Fitting a nanobody to a helical DUF2508 protein

A surface that mixes oily side chains with charged ones poses a chemical problem: a binder must cover the oily parts without stranding a charge away from water. The target here, a DUF2508 family protein from Bacillaceae, offers such a surface, mostly on helices. Phe48, Ile52, Ala55, Phe59 and Met60 lie among Arg47, Lys51, Glu54, Lys56, Lys62 and Glu63.

Target sequence: MVFKKKKGRLRKVYDEKVIANLHTSRELWMQKKKYVENSVEPSDTVRFEQKIAEAKYLFMLKEARLRNIVLKK

Starting nanobody: QVQLQESGGGLVQAGSSLRLACAATGSSGSFDLMGWYRQAPGKQRGMVAIILSTGSTLYADSVKGRFTISRDNAKNTVYLQMNSLKPEDTATYYCHAYNFDIDGLGVVSYNYWGQGTQVTVSS

Predicted starting complex, target first:
Amino acid sequence: MVFKKKKGRLRKVYDEKVIANLHTSRELWMQKKKYVENSVEPSDTVRFEQKIAEAKYLFMLKEARLRNIVLKK
Amino acid sequence: QVQLQESGGGLVQAGSSLRLACAATGSSGSFDLMGWYRQAPGKQRGMVAIILSTGSTLYADSVKGRFTISRDNAKNTVYLQMNSLKPEDTATYYCHAYNFDIDGLGVVSYNYWGQGTQVTVSS
């Protein structure tokens, strides 16, 4: 027997914000990763910024999992 | 209150090794990113190495191949193994921790710094 929880309007709004932030953080990380990969000698600052973007994406992914958000779309 | 305490600094001869440790207290969980920065007199504080909770790392070019960062998430502790030390490595080494959170308006971040530990490498 599978119990389904009813989503309220407030829960749906928060889930949509988490999904939007997950998408945005992934896009930003991919952009910075591509910039570093195409650079001959990227600075420590640029490489640091890419690592921060990676960390932000991983944080958002963890938040989505904690909220049981389906990550397919 | 989050507190970071560094240890393991000292005075050594060039070519020697040192291992720094930084223990974090007052956090309810592990940090998204931890790292080491250093500052020599008259210079700006610079990144030495950082490590994500996943184990993904980044090193400054000046230390690649000589320094190794690691972390123990269960102990909320980050380490810096420093091999083949040079006089140029002389600096105060600062522990850094970094977390993300959600505040309802978006993603925010928090930075925490230790007090620093002195590393001096004599020729």
């Amino acid at each position: 027997m599978v119990f389904k929880k009813k989503k309220g309007r407030l829960r749906k709004v928060y889930d949509e914000k988490v999904i939007a932030n997950l998408h945005t953080s992934r896009e930003l990380w991919m952009q910075k990763k591509k910039y570093v990969e195409n650079s001959v000698e990227p600075s420590d600052t640029v490489r640091f910024e890419q690592k921060i973007a990676e960390a932000k994406y991983l944080f958002m992914l963890k938040e989505a999992r904690l909220r049981n958000i389906v990550l397919k779309k | 209150q989050v507190q970071l305490q560094e240890s393991g600094g000292g005075l050594v001869q060039a070519g020697s090794s040192l291992r720094l440790a930084c223990a974090a207290t007052g956090s309810s969980g592990s940090f998204d990113l931890m790292g080491w920065y250093r500052q020599a007199p008259g210079k700006q504080r610079g990144m030495v190495a950082i490590i994500l909770s996943t184990g993904s790392t980044l090193y400054a070019d000046s230390v690649k191949g000589r320094f190794t960062i690691s972390r123990d998430n269960a102990k909320n502790t980050v380490y810096l193994q420093m091999n083949s030390l040079k006089p140029e490595d002389t600096a105060t080494y600062y522990c850094h921790a970094y977390n993300f959170d959600i505040d309802g308006l978006g993603v925010v971040s928090y930075n925490y710094w230790g007090q620093g530990t002195q590393v001096t490498v004599s020729s």

Residues are numbered sequentially along each chain, without an antibody numbering scheme. All structures and outcomes here are computed from models of the interface rather than measured.

Of the nanobody's three binding loops, CDR1 pairs Asp32 with the target's Lys62, CDR2 covers the target from Arg47 to Ala55, and CDR3 lies around the target's Phe59. Each candidate is built on, and compared with, the best design so far. Changes are always in the binder.

The first candidate has lysine in place of Tyr98 and leucine in place of Ile102, both in CDR3, and is predicted to be beneficial. Leu102 covers the target's Phe59, Met60 and Glu63 as isoleucine did, while Lys98 only grazes the target's Ile52, which tyrosine packed against. Binder Val107 now reaches the target's Met60. Leucine's branching may fit this patch better, but neither change is tested alone. Both are carried forward.

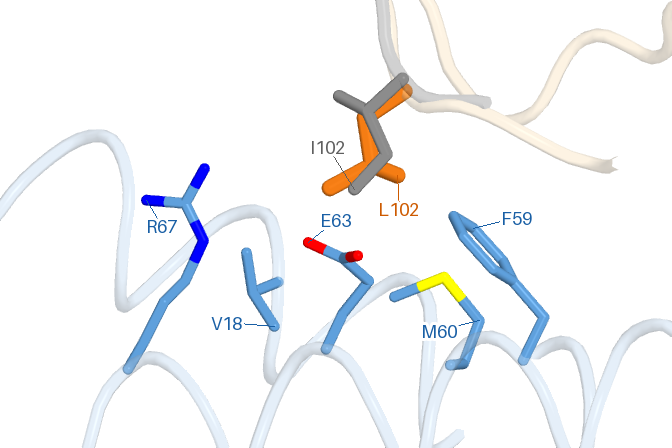
Leucine in place of Ile102 near the target's Phe59, Met60 and Glu63, with the old side chain gray, the new one orange and target residues blue. Only one of the repeated predictions is pictured each time, with dashes for its possible hydrogen bonds; only those that persist from model to model count as bonds in the text.

Next come leucine in place of Ser56 and lysine in place of Leu58 in CDR2, with valine in place of Phe100 in CDR3. The set is predicted to be strongly deleterious, and no reliable pose emerges. The original residues supplied a hydrogen bond to the target's Lys51 and packing around its Phe48 and Phe59, so several supports may be failing together.

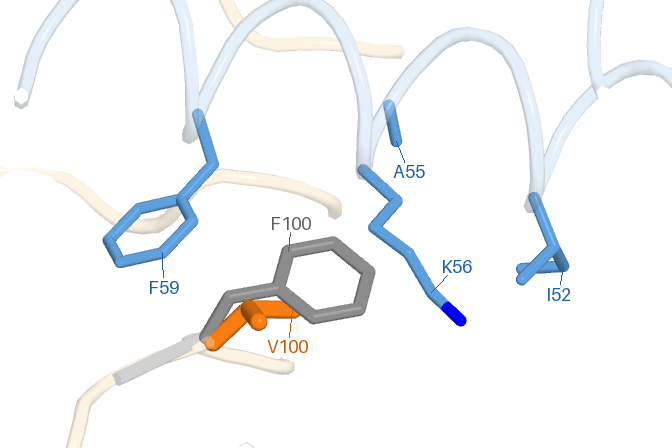
Valine in place of Phe100, overlaid on the earlier pose beside the target's Ala55, Lys56 and Phe59.

Tryptophan in place of Tyr59, phenylalanine in place of Lys98 and lysine in place of Leu102 are also predicted to be strongly deleterious. Trp59 keeps CDR2's backbone hydrogen bond to the target's Arg47, and Phe98 finds no lasting partner. Lys102 gains a backbone bond to the target's Tyr14 but leaves Met60 and Glu63, while binder Val107 loses the target's Lys56 and Phe59. A charge at 102 may unsettle the loop.

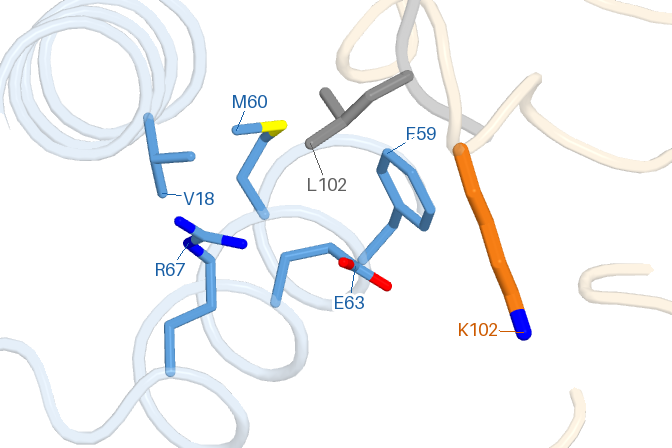
Lysine in place of Leu102, with the target's Phe59, Met60 and Glu63.

Within CDR3, arginine in place of Asp101, glycine in place of Leu105 and proline in place of Val107 are predicted to be beneficial. Position 101 still only brushes the target's Phe59. Where leucine had no stable contact, Gly105 makes backbone hydrogen bonds to the target's Tyr14 and Asn21. Pro107 keeps valine's packing on the target's Lys56, Phe59 and Met60 and adds Asn21. Glycine permits unusual backbone angles and proline restricts them, which together may shape the loop to fit. All three changes are kept.

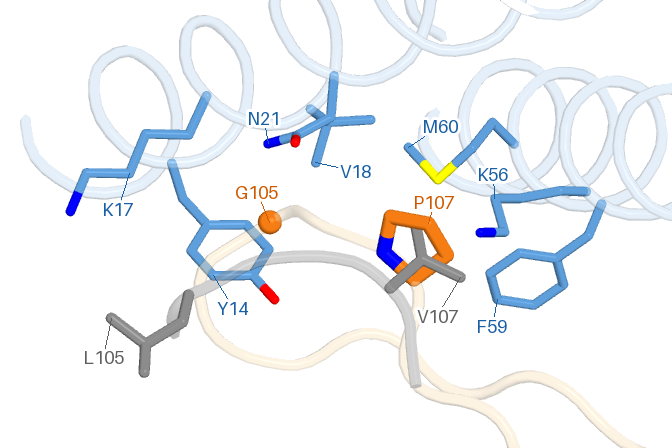
Proline in place of Val107 and glycine in place of Leu105, near the target's Tyr14, Asn21, Phe59 and Met60.

A deleterious result is predicted for phenylalanine in place of Leu33, in CDR1, with leucine in place of Phe100. Phe33 settles against the target's Ile52 and Ala55, which leucine scarcely reached, but Leu100 loses Ala55 while retaining Lys56 and Phe59. The new packing may not repay the loss of the ring at 100.

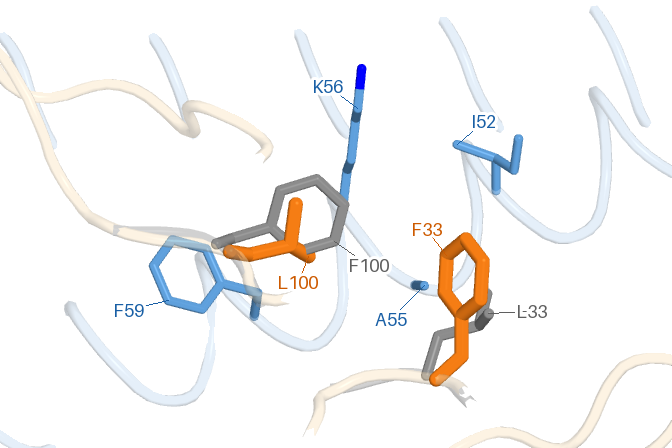
Leucine in place of Phe100 and phenylalanine in place of Leu33, beside the target's Ile52, Ala55 and Phe59.

Alanine in place of Leu58 with tyrosine in place of Phe100 is predicted to be neutral. Ala58 loses the target's Arg47 but still meets Phe48 and Lys51. Tyr100 covers the target's Ala55, Lys56 and Phe59 as before, suggesting room for a hydroxyl on the ring. Neutral candidates are not carried forward.

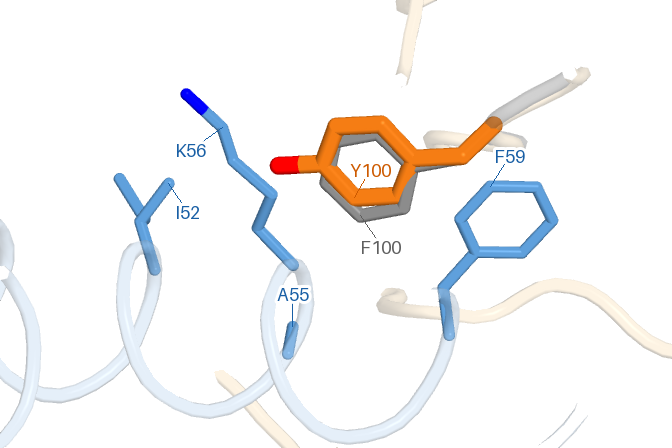
Tyrosine in place of Phe100, with the target's Ala55, Lys56 and Phe59.

The next candidate combines tyrosine in place of Ile50, glutamate in place of Leu52 and phenylalanine in place of Leu102, and is predicted to be deleterious. In CDR2, Tyr50 keeps the target's Phe48 but loses Lys51. Glu52 forms a salt bridge with that lysine, yet leaves the target's Ala55 and approaches the like-charged Glu54. Phe102 spreads onto the target's Tyr14, Lys17, Val18 and Asn21, while binder Gly105 loses its bond to Asn21. Wider contact does not guarantee a better fit.

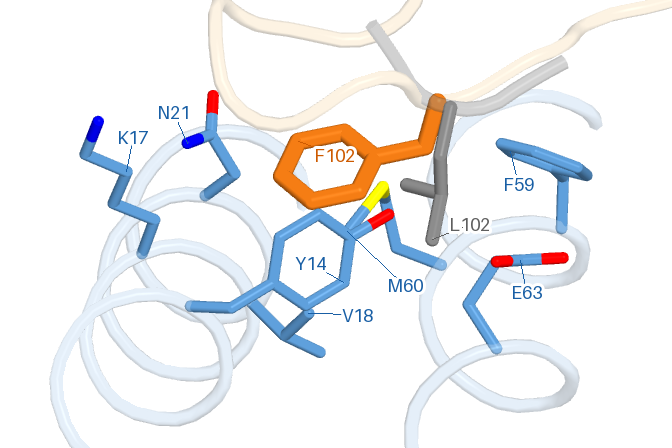
Phenylalanine in place of Leu102, among the target's Tyr14, Val18, Phe59 and Met60.

With isoleucine in place of Lys98, tyrosine in place of Phe100 and aspartate in place of Gly106, the prediction is neutral. Ile98 stays at the margin of the target's Ile52, and Tyr100 preserves the ring's contacts. Unlike glycine, Asp106 forms a salt bridge with the target's Lys17 and a hydrogen bond to Asn21. These may only offset the cost of shedding water.

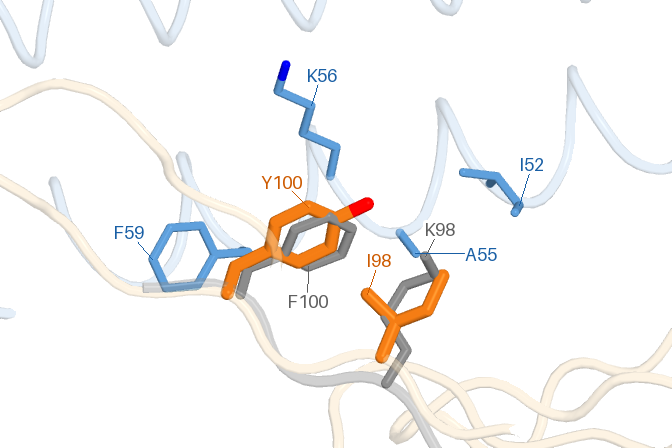
Tyrosine in place of Phe100 and isoleucine in place of Lys98, near the target's Ile52 and Phe59.

Isoleucine in place of Lys98 and tyrosine in place of Phe100, without the aspartate, are again predicted to be neutral. Both touch what their predecessors touched. Since omitting Asp106 leaves the outcome unchanged, its salt bridge appears to add little.

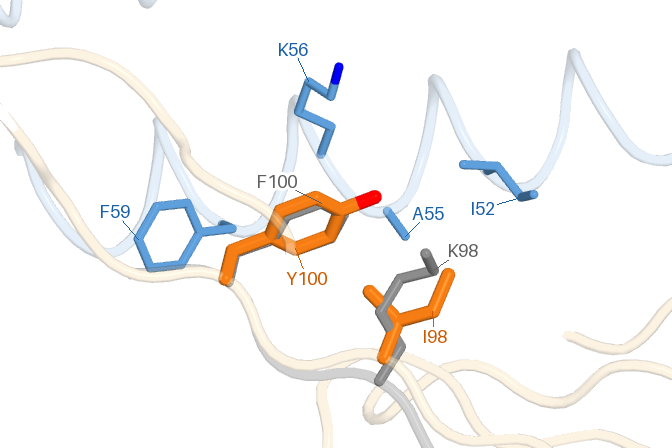
Isoleucine in place of Lys98 and tyrosine in place of Phe100, with the target's Ile52, Ala55 and Lys56.

Pairing tyrosine in place of Phe100 with aspartate in place of Gly106 is likewise predicted to be neutral. Asp106 again engages the target's Lys17 and Asn21, and binder Gly104 adds a backbone bond to Lys17. Together, these related candidates suggest that lysine and isoleucine serve about equally at 98.

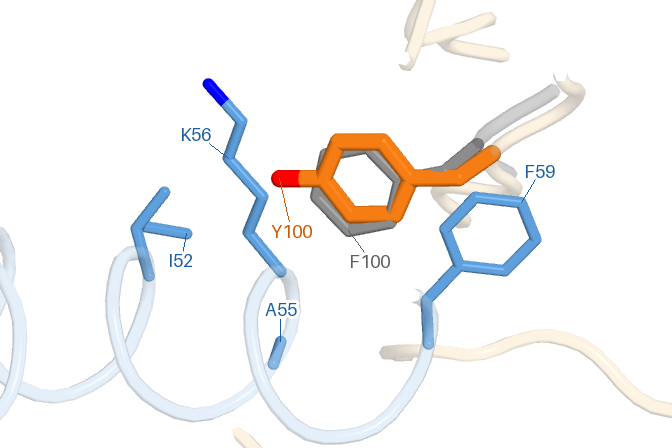
Tyrosine in place of Phe100, beside the target's Ile52, Ala55, Lys56 and Phe59.

Glutamine in place of Asp32, alanine in place of Arg101 and glutamate in place of Pro107 are predicted to be deleterious. Gln32 trades the salt bridge with the target's Lys62 for packing on Phe59, and position 101 remains peripheral. Glu107 pairs with the target's Lys56 but abandons Asn21 and Met60. The new charge pair apparently cannot cover these losses.

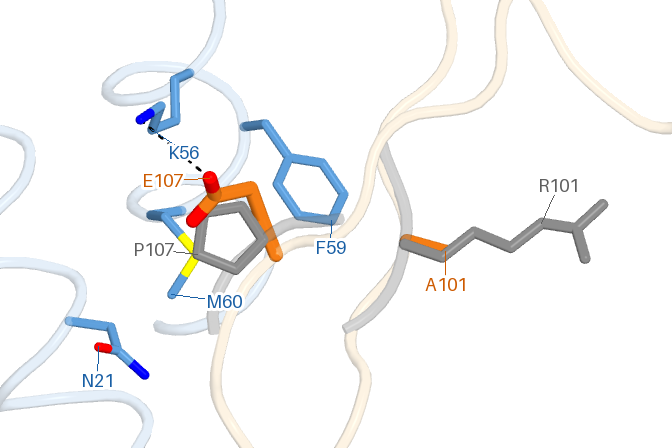
Glutamate in place of Pro107 and alanine in place of Arg101, near the target's Lys56, Phe59 and Met60.

In CDR2, leucine in place of Ser53 with alanine in place of Leu58 is predicted to be neutral. Neither residue at 53 holds the target steadily. Ala58 again gives up only the target's Arg47, so leucine's extra reach seems dispensable.

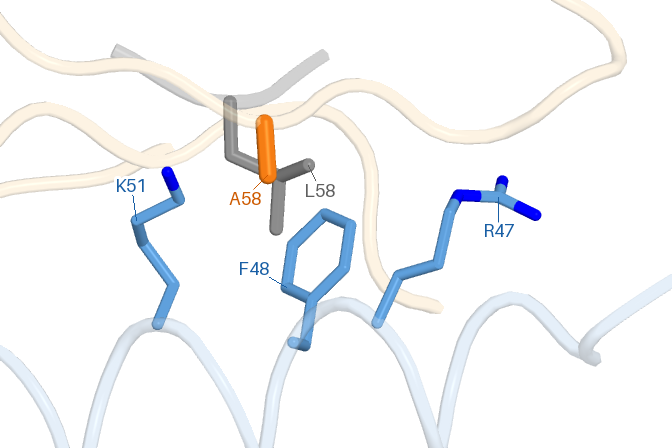
Alanine in place of Leu58, with the target's Arg47, Phe48 and Lys51.

A strongly deleterious outcome is predicted for tryptophan in place of Lys98 with lysine in place of Leu102. The nanobody adopts another pose. Trp98, at a formerly marginal position, now lies on the target's Lys56, Phe59 and Met60, while Lys102 loses all lasting contact. Bulk at 98, charge at 102 or both could drive the shift.

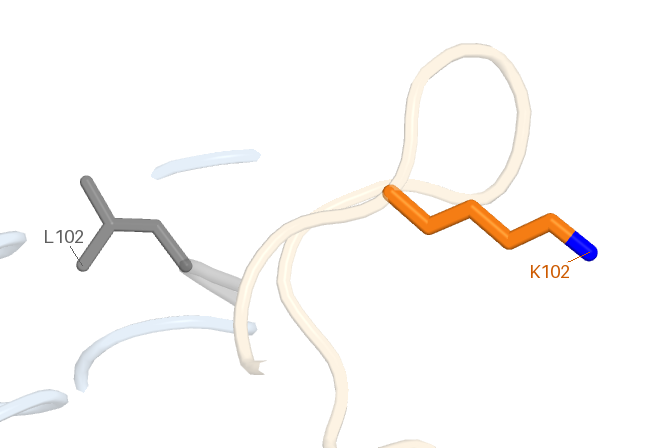
Lysine in place of Leu102, with the old binder overlaid on the new pose and no target residue near enough to draw.

Phenylalanine in place of Leu58 with tryptophan in place of Pro107 is predicted to be strongly deleterious. Phe58 retains leucine's partners, the target's Arg47, Phe48 and Lys51. Trp107 holds only the target's Lys56, losing Asn21, Phe59 and Met60, which suggests that it cannot occupy proline's niche.

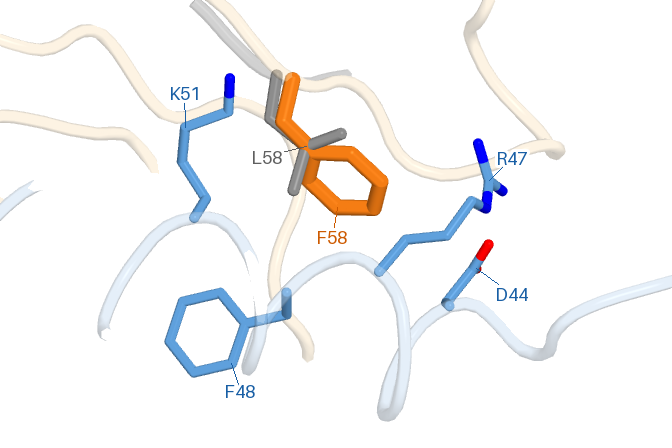
Phenylalanine in place of Leu58, beside the target's Arg47, Phe48 and Lys51.

For leucine in place of Lys98, leucine in place of Phe100 and tyrosine in place of Gly105, the prediction is deleterious. Position 98 stays marginal, and Leu100 keeps the ring's partners this time, though perhaps less snugly. Tyr105 packs on the target's Tyr14 and Lys17 and keeps the backbone bond to Asn21, while binder Gly104 takes over the bond to Tyr14. The contacts alone do not explain the decline.

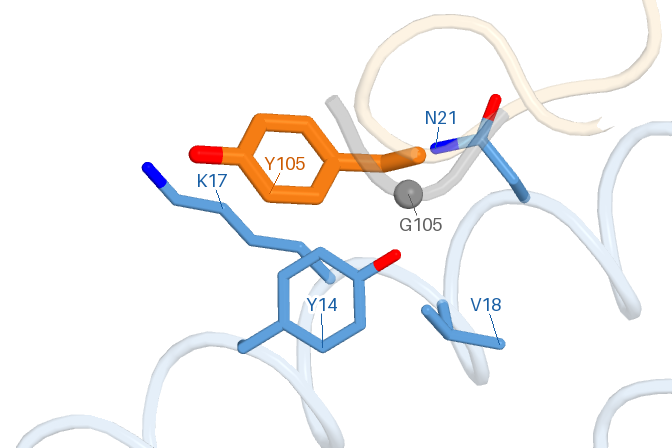
Tyrosine in place of Gly105, near the target's Tyr14, Lys17 and Asn21.

Arginine in place of Ser56 with alanine in place of Arg101 is predicted to be neutral. Arg56 drops serine's hydrogen bond to the target's Lys51 without finding a replacement, and Ala101 skims the target's Phe59 as arginine did. Neither original side chain appears essential.

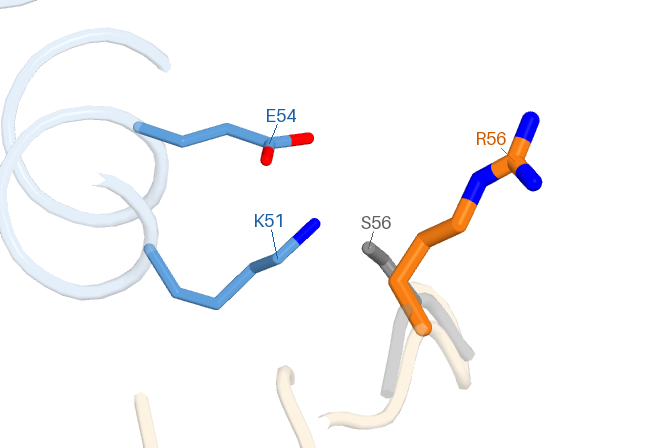
Arginine in place of Ser56, with the target's Lys51 and Glu54.

Tyrosine in place of Ile50 with lysine in place of Pro107 is predicted to be strongly deleterious. Tyr50 again loses the target's Lys51. Lys107 hydrogen-bonds to the target's Asn21 and retains Met60, but leaves Lys56 and Phe59. Every replacement for this proline gives up part of its packing, so compact shape probably matters here.

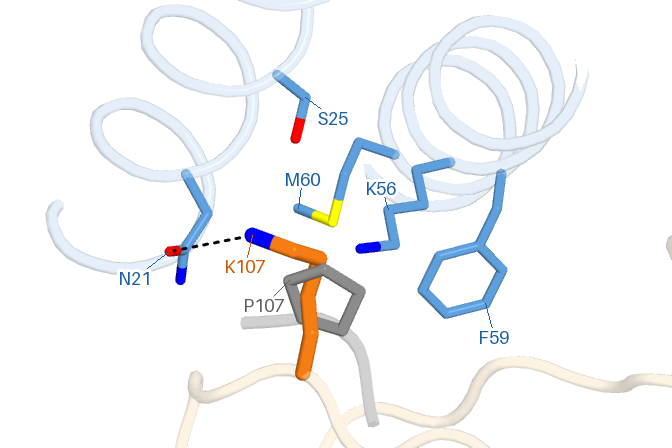
Lysine in place of Pro107, among the target's Asn21, Lys56, Phe59 and Met60.

Phenylalanine in place of Leu52, glycine in place of Leu102 and alanine in place of Gly104 are predicted to be deleterious. Phe52 shifts from the target's Glu54 toward Ile52, and Ala104 gains packing on the target's Tyr14 and Lys17. Gly102, lacking a side chain, hardly reaches the target's Phe59 and Met60. The binder's Asp32 salt bridge and its Ile50 and Ser56 contacts with the target's Lys51 also disappear, suggesting a wider disturbance.

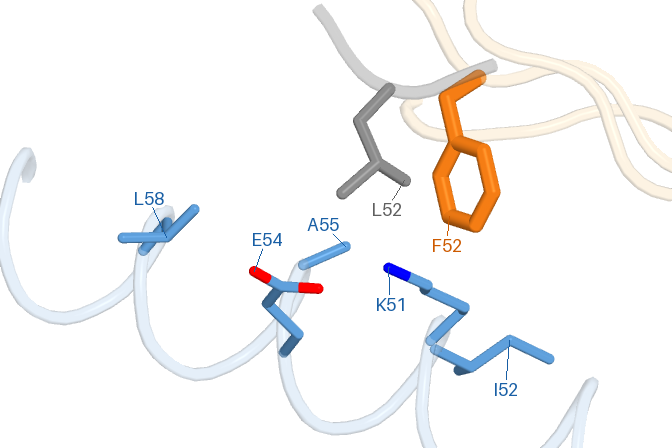
Phenylalanine in place of Leu52, beside the target's Lys51, Ile52, Glu54 and Ala55.

The best design overall is the fourth candidate, carrying Lys98, Arg101, Leu102, Gly105 and Pro107. Its changes are predicted to be strongly beneficial relative to the start, and its interface is modelled with confidence.

Final nanobody: QVQLQESGGGLVQAGSSLRLACAATGSSGSFDLMGWYRQAPGKQRGMVAIILSTGSTLYADSVKGRFTISRDNAKNTVYLQMNSLKPEDTATYYCHAKNFRLDGGGPVSYNYWGQGTQVTVSS

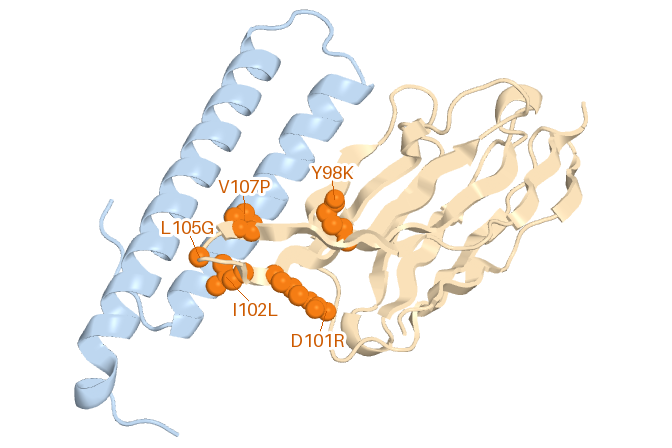
The final complex, with the target pale blue, the binder pale orange and side chains that differ from the start as orange spheres.

The predictions favor a binder that covers two patches. Around the target's Phe59 and Met60, they favor an aromatic ring at binder position 100, leucine at 102 and compact proline at 107, with glycine at 105 offering its backbone to the target's Tyr14 and Asn21. Along the target's Phe48, Lys51 and Ala55, they favor aliphatic side chains at binder positions 50 and 52, with leucine or alanine at 58. Binder Asp32 and Asp61 pair with the target's Lys62 and Arg47 at the edges, while 53, 56 and 101 appear tolerant.

Because changes come in groups, the warnings are inferences: avoid lysine or glycine at 102, charged or bulky residues at 107, large rings at 50 and 98, and losing the ring at 100. On this target, the predictions favor preserving close nonpolar packing over adding salt bridges.